How does a helical protein grip a surface that mixes greasy side chains, charged groups and exposed backbone? Nonpolar groups favor burial, whereas polar groups give up water readily only when they find another partner. This is the problem posed by a patch of strands and loops on the target, 16S rRNA (guanine(966)-N(2))-methyltransferase RsmD from Candidatus Saccharibacteria.

Target sequence: MAKLRIIAGRFGSRLINADVSRATHPMGDRVRSALFARLLSHRSMDGAKVLDAFAGTGALGLEALSRGAGSVTFVERDRVALGVLRDNIKLLGVSEQVTVVSTSVKTWLDAKDQSDLYDIVLADPPYNYPQPETVSRLVETLQPGGLMILSYPGRLRVPYQPIGVVVVDDFRSYGEATLAVFRKLSDR

Starting minibinder: MSPEYKLLRRLLRITKKYEREWRRLAKDPDTTPEERKQLKHNLENAKIFKKELRRQIREVEAEQ

Predicted structure:
Amino acid sequence: MAKLRIIAGRFGSRLINADVSRATHPMGDRVRSALFARLLSHRSMDGAKVLDAFAGTGALGLEALSRGAGSVTFVERDRVALGVLRDNIKLLGVSEQVTVVSTSVKTWLDAKDQSDLYDIVLADPPYNYPQPETVSRLVETLQPGGLMILSYPGRLRVPYQPIGVVVVDDFRSYGEATLAVFRKLSDR
Amino acid sequence: MSPEYKLLRRLLRITKKYEREWRRLAKDPDTTPEERKQLKHNLENAKIFKKELRRQIREVEAEQ
């Protein structure tokens, strides 16, 4: 059974189960470390309400919990990945901080309460660029001042800036993906 | 200068930095028509965001 490491925080150095399916290629340790270092340069994780929109085995959302996030909603539709995700939640003892939604992101967005907003949205779909409509709807789930991570393939570092946010950072992963950090402006 | 003012000024500088890069890429011969369409979209969104950033900066300045 493949393993991934929680990098830092209260579960730092702990191993979680990983899905080795080609459809759910987990982000490597170096990229996850760089991602969270960049997030922390923009805001504290303490008490943050996090959405892991393409959860897979939960590596990103569980890292956020380890680093002080208050809660994580995981959205994942793949049955194998959901089984691994739920095992990891049990392994780390974080069931009271987690909501697992076993649907597509689109179906979840159609059903969610519009007033239920997140401080951080993590969107790392494997090998596919999310449709602009789905990305725009994910932006609508952000609190004012919130942060969104979007990963995508291709040579452009920021190929698409969603309406409602401004890019504040980007970096190239050591594979073929770019990750961008977006901020939603606070209200005045 | 308040933390809010500093953040807004920083975001304006960052937006201008990405705009310069997107304009450069839009002129790059290797940029595909699909990529150019996305770059133009980014530039239009950035224009909208700069207007809002400048509005908020003016509000914070008036409060000081």

All structures and binding outcomes here come from computation, not from measurement. The binder has 64 residues and meets the site with two helices; every residue numbered above 64 belongs to the target. Each design is compared with the parent sequence, meaning the best one so far.

## Design 1: p.Phe49Asn

Binder Phe49, in helix 2, rests against target Gly164, Val165, Val166 and Leu185. With asparagine there, predicted affinity falls sharply. No reliable bound arrangement emerges, so it is only an inference that this sequence misses the ring's broad nonpolar contact.

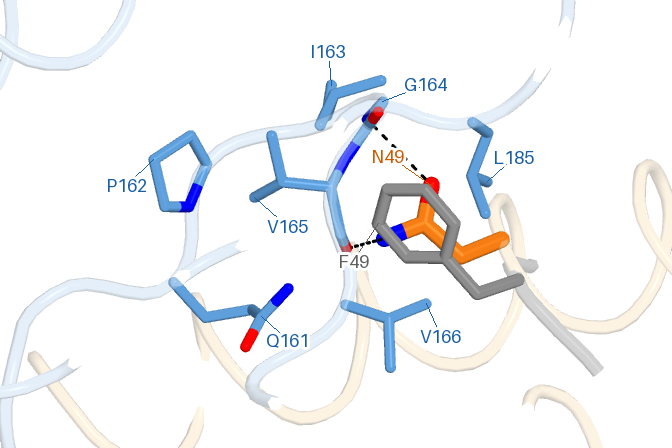
The p.Phe49Asn swap near target Gly164, Val165, Val166 and Leu185, with the old side chain gray, the new one orange and target residues blue. Each close-up shows one of several predicted models, with close polar atoms joined by dashes; the discussion ignores those that don't recur across predictions.

## Design 2: p.Leu7Phe

Leu7, in helix 1, only grazes target Arg183. The phenylalanine design scores below the parent sequence. Its placement on the target is uncertain, and so slight an original contact does not explain the loss.

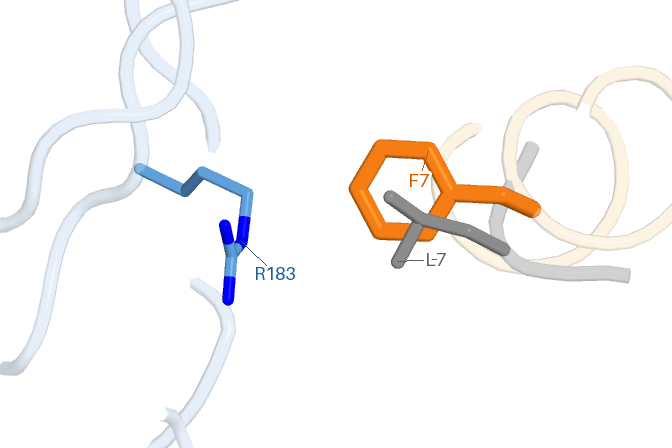
The p.Leu7Phe swap beside target Arg183.

## Design 3: p.Asn45Ala

Asn45, in helix 2, hydrogen-bonds to the backbone of target Gln161 and touches Ile163. Alanine comes out ahead in the prediction and is carried forward. It keeps the Ile163 contact without the hydrogen bond, which perhaps never repaid the cost of stripping water from the amide.

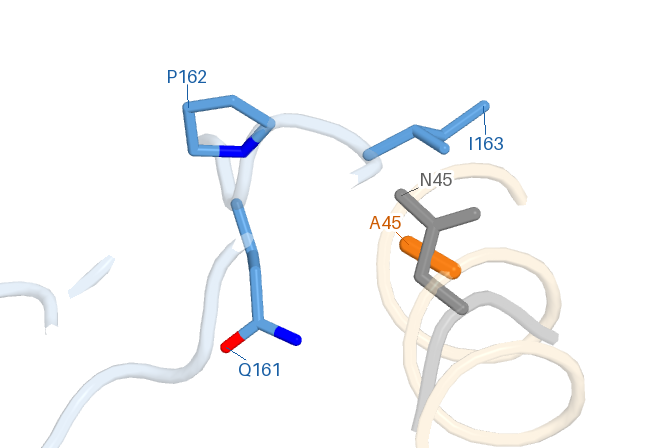
The p.Asn45Ala swap with target Gln161, Pro162 and Ile163.

## Design 4: p.Leu11Tyr/p.Asn42Phe

Leu11, in helix 1, leans on target Arg183. Asn42, in helix 2, hydrogen-bonds to the backbone of Val158, Pro159 and Gln161 and lies against Tyr160. The modelled interaction gets much weaker, leaving no dependable pose. Phenylalanine cannot make those hydrogen bonds, a plausible cause, although neither swap is tested alone.

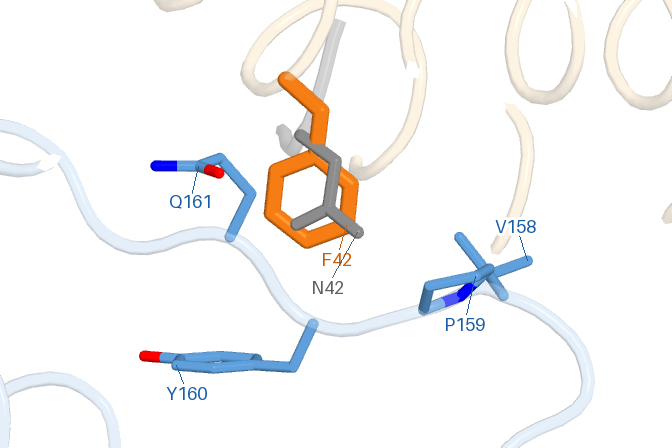
The p.Asn42Phe swap beside target Val158 through Gln161.

## Design 5: p.Thr31Asn/p.His41Phe

Thr31, in the binder's loop, brushes target Arg155. His41, in helix 2, contacts Tyr160 and Ile163 and hydrogen-bonds to the Gln161 backbone. This pair is inferior by the score. Asn31 bonds to Arg157, while Phe41 touches Gln161 and Ile163 without a hydrogen bond, and binder Asn42 loses its bond to Val158. New salt bridges to Arg157 apparently fail to compensate.

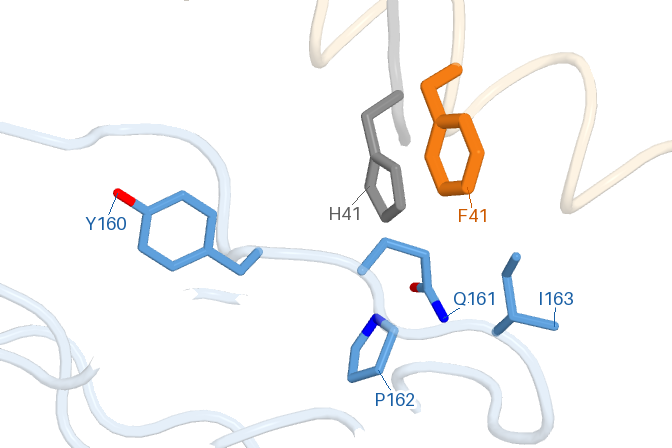
The p.His41Phe swap with target Tyr160, Gln161 and Ile163.

## Design 6: p.Leu53Phe

Leu53, in helix 2, meets target Leu185. Phenylalanine scores far below the parent sequence, and the binder cannot be placed with confidence. Both side chains are nonpolar, so the ring's size or shape may be the difficulty.

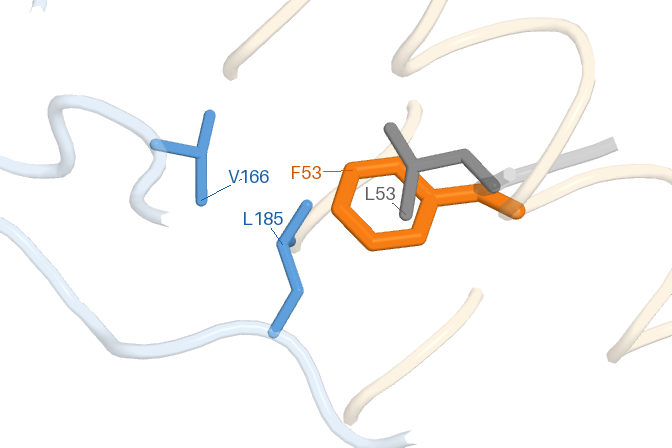
The p.Leu53Phe swap near target Val166 and Leu185.

## Design 7: p.Glu35Asp/p.Glu63Asp

At opposite ends of helix 2, Glu35 forms a salt bridge with target Arg155 and touches Leu156, while Glu63 pairs with Arg188. Shortening both makes predicted affinity fall steeply. There is no trustworthy pose to inspect. Aspartate keeps the charge but lacks one methylene, so reach may matter, as may its poorer fit to a helix.

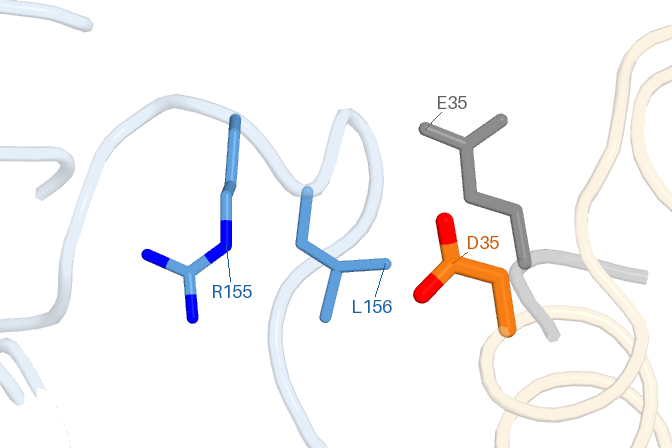
The p.Glu35Asp swap beside target Arg155 and Leu156.

## Design 8: p.Tyr18Arg/p.Gln56His

Tyr18, in helix 1, covers target Val158 and Val167 and hydrogen-bonds to Asp170. Gln56, in helix 2, bonds to the Ser186 backbone and touches Arg188. The design comes out far behind in the prediction. Arg18 now contacts Phe171, His56 contacts Leu185, and binder Trp22 leaves both valines. Lost packing and lost hydrogen bonds could each contribute.

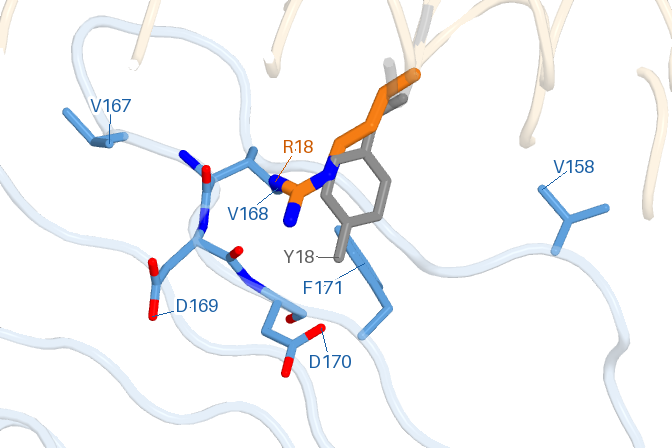
The p.Tyr18Arg swap with target Val158, Val167, Asp170 and Phe171.

## Design 9: p.Tyr18Arg

Here only Tyr18 changes, the partner of target Val158, Val167 and Asp170. The modelled interaction gets weaker. Arg18 forms a salt bridge with Asp170, yet Trp22 again loses the valines, suggesting that an ion pair cannot replace aromatic cover here. The milder loss than in design 8 implies that p.Gln56His adds harm there.

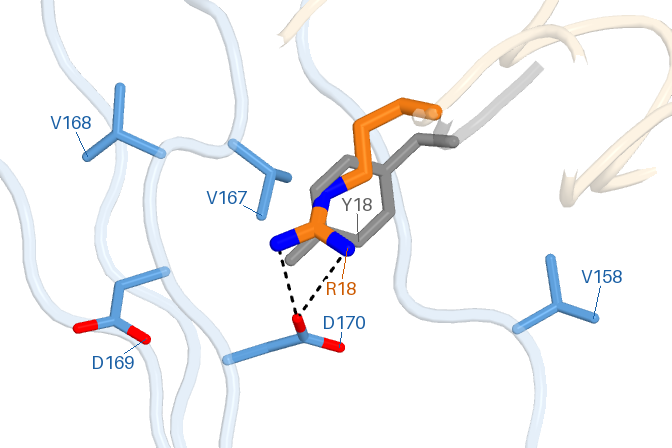
The lone p.Tyr18Arg swap near target Val158, Val167 and Asp170.

## Design 10: p.Leu7Glu/p.Glu63Arg

Leu7 lies at the fringe of target Arg183, and Glu63 pairs with Arg188. With both swapped, predicted affinity falls. Glu7 gains a salt bridge to Arg183, but Arg63 finds no lasting partner, and binder Glu59 also loses Arg188. The disruption around Arg188 probably outweighs the gain.

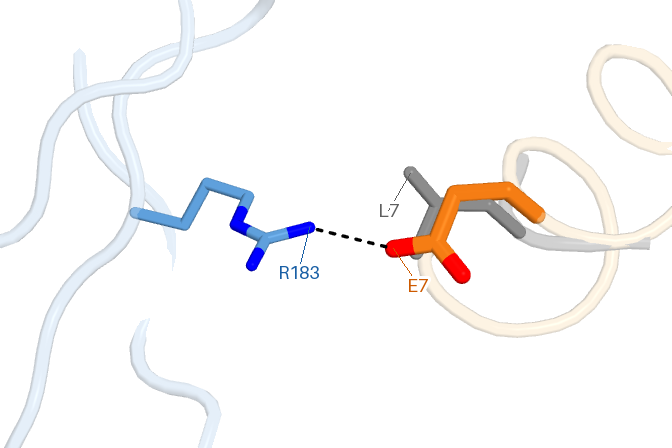
The p.Leu7Glu swap beside target Arg183.

## Design 11: p.Tyr18Met/p.Ala46Lys

Tyr18 spans target Val158, Val167 and Asp170, while Ala46, in helix 2, just reaches Gln161. The result is markedly inferior by the score. The binder shifts, Met18 holds no steady contact, Lys46 only skims Gln161 and Val167, and Trp22 loses the valines. Either removing the ring or adding a long charged side chain could drive the shift.

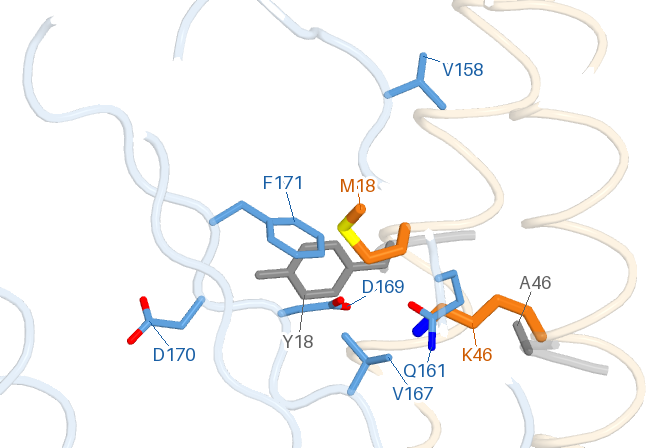
The p.Tyr18Met/p.Ala46Lys swaps with target Val158, Gln161, Val167 and Asp170.

## Design 12: p.Leu25Arg/p.Ile48Met

Leu25, in helix 1, lightly touches target Leu156, and Ile48, in helix 2, sits against Ile163. This design scores far below the parent sequence and has no convincing bound structure. Arg25 might be repelled by target Arg155 and Arg157, or methionine might fit Ile163 less well.

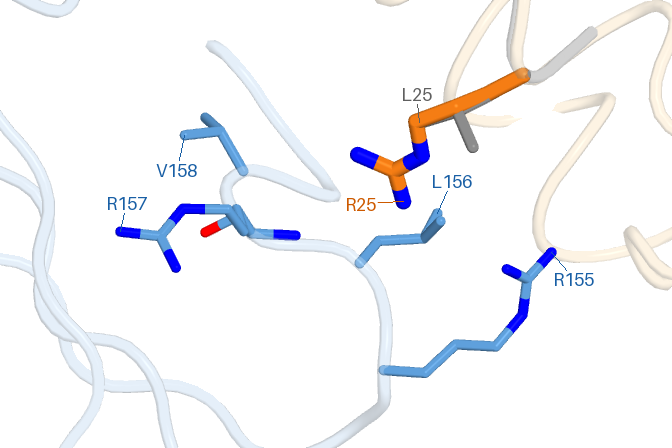
The p.Leu25Arg swap, overlaid on the parent sequence's pose, near target Arg155, Leu156 and Arg157.

## Design 13: p.Ile14Gly/p.Val60Glu

Ile14, in helix 1, makes marginal contact with target Val167 and Val168; Val60, in helix 2, rests on Arg188. The pair comes out behind in the prediction. Glu60 forms a salt bridge with Arg188, but Gly14 has no stable contact, Tyr18 loses Val158 and Ala45 loses Ile163. Flexible glycine may loosen helix 1.

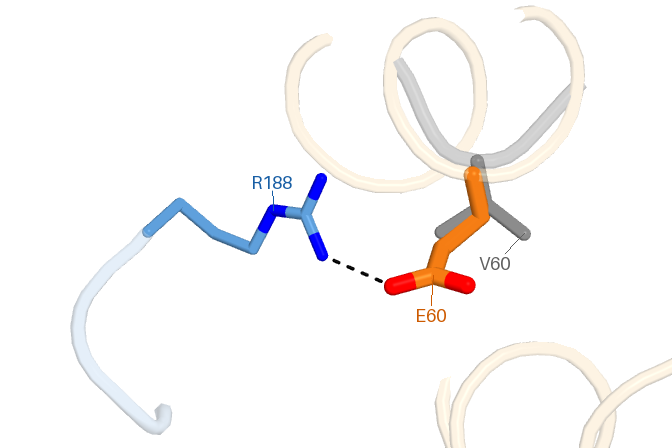
The p.Val60Glu swap beside target Arg188.

## Design 14: p.Arg24Lys/p.Phe49Asn

Arg24, in helix 1, has no persistent target contact, while Phe49 lies on Val165, Val166 and Leu185. Predicted affinity rises greatly, and both swaps join the parent sequence. Lys24 likewise finds no steady partner, but Asn49 hydrogen-bonds to the backbone of Gly164 and Val165. Binder Arg55 gains a bond to the Arg188 backbone, and Ala45 loses Ile163.

Satisfying exposed backbone is a plausible benefit, yet p.Phe49Asn fares badly in design 1. The two sequences differ only at positions 24 and 45. Ala45, one helical turn away, may let Asn49 settle, although a role for Lys24 cannot be excluded.

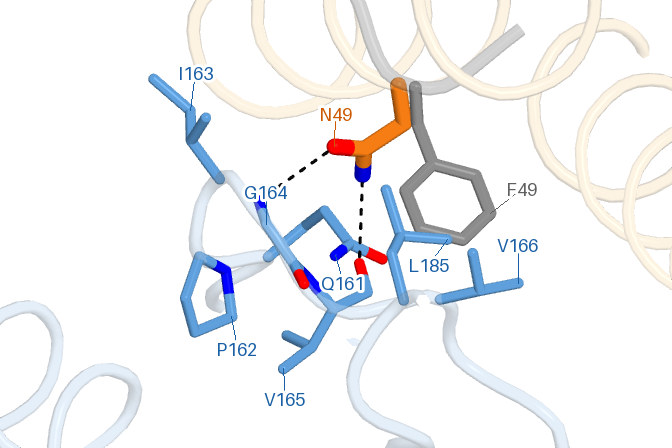
The p.Phe49Asn swap with target Ile163, Gly164, Val165 and Val166.

## Design 15: p.Tyr18Phe/p.Glu35Asp

Tyr18 hydrogen-bonds to target Asp170 and covers Val158 and Val167; Glu35 pairs with Arg155 and touches Leu156. The modelled interaction gets far weaker. Both new residues retain the nonpolar contacts, but the hydrogen bond and salt bridge disappear. One or both polar links therefore seem important.

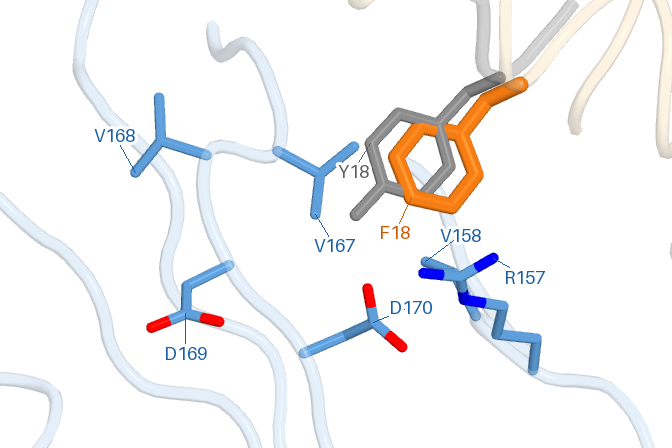
The p.Tyr18Phe swap near target Val158, Val167 and Asp170.

## Design 16: p.Asn49Asp

Asn49 bonds to the backbone of target Gly164 and Val165. By the score, aspartate is far inferior. It touches Val166 and makes neither bond. The likely reason is that a carboxylate, though similar in shape to an amide, cannot donate hydrogen bonds and costs more to bury.

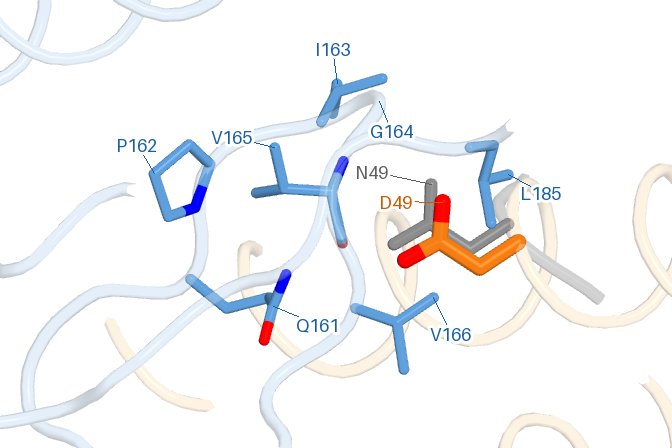
The p.Asn49Asp swap beside target Gly164, Val165 and Val166.

## What the target asks of a binder

The best overall is design 14, which carries p.Arg24Lys/p.Asn45Ala/p.Phe49Asn and comes out far ahead of the starting sequence in the prediction.

Final sequence: MSPEYKLLRRLLRITKKYEREWRKLAKDPDTTPEERKQLKHNLEAAKINKKELRRQIREVEAEQ

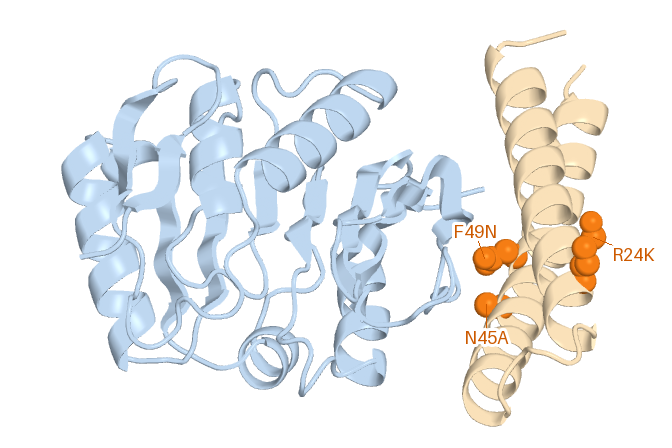
The whole final complex, with the target pale blue, the binder pale orange and side chains that differ from the start as orange spheres.

At the centre of helix 2, the predictions favor side chains that hydrogen-bond to target backbone: His41 and Asn42 along Val158 to Gln161, and Asn49 at Gly164 and Val165. Asn49 is favored only in the sequence that also has small Ala45 and Lys24. Around this centre they favor nonpolar cover, with Tyr18 and Trp22 over the valine patch, Ile48 on Ile163 and Leu53 on Leu185. The tyrosine also supplies a hydroxyl for Asp170.

At the edges, the favored design keeps Glu35 facing Arg155, Gln56 bonded to Ser186, and Glu4, Glu59 and Glu63 around Arg188. Many of these preferences rest on paired swaps or on modelled contacts alone.

Single swaps argue against phenylalanine at 7 or 53, arginine at 18 and aspartate at 49. More tentatively, the predictions discourage shortening the interface glutamates, placing glycine in helix 1, and gaining a salt bridge at the expense of existing packing or backbone hydrogen bonds.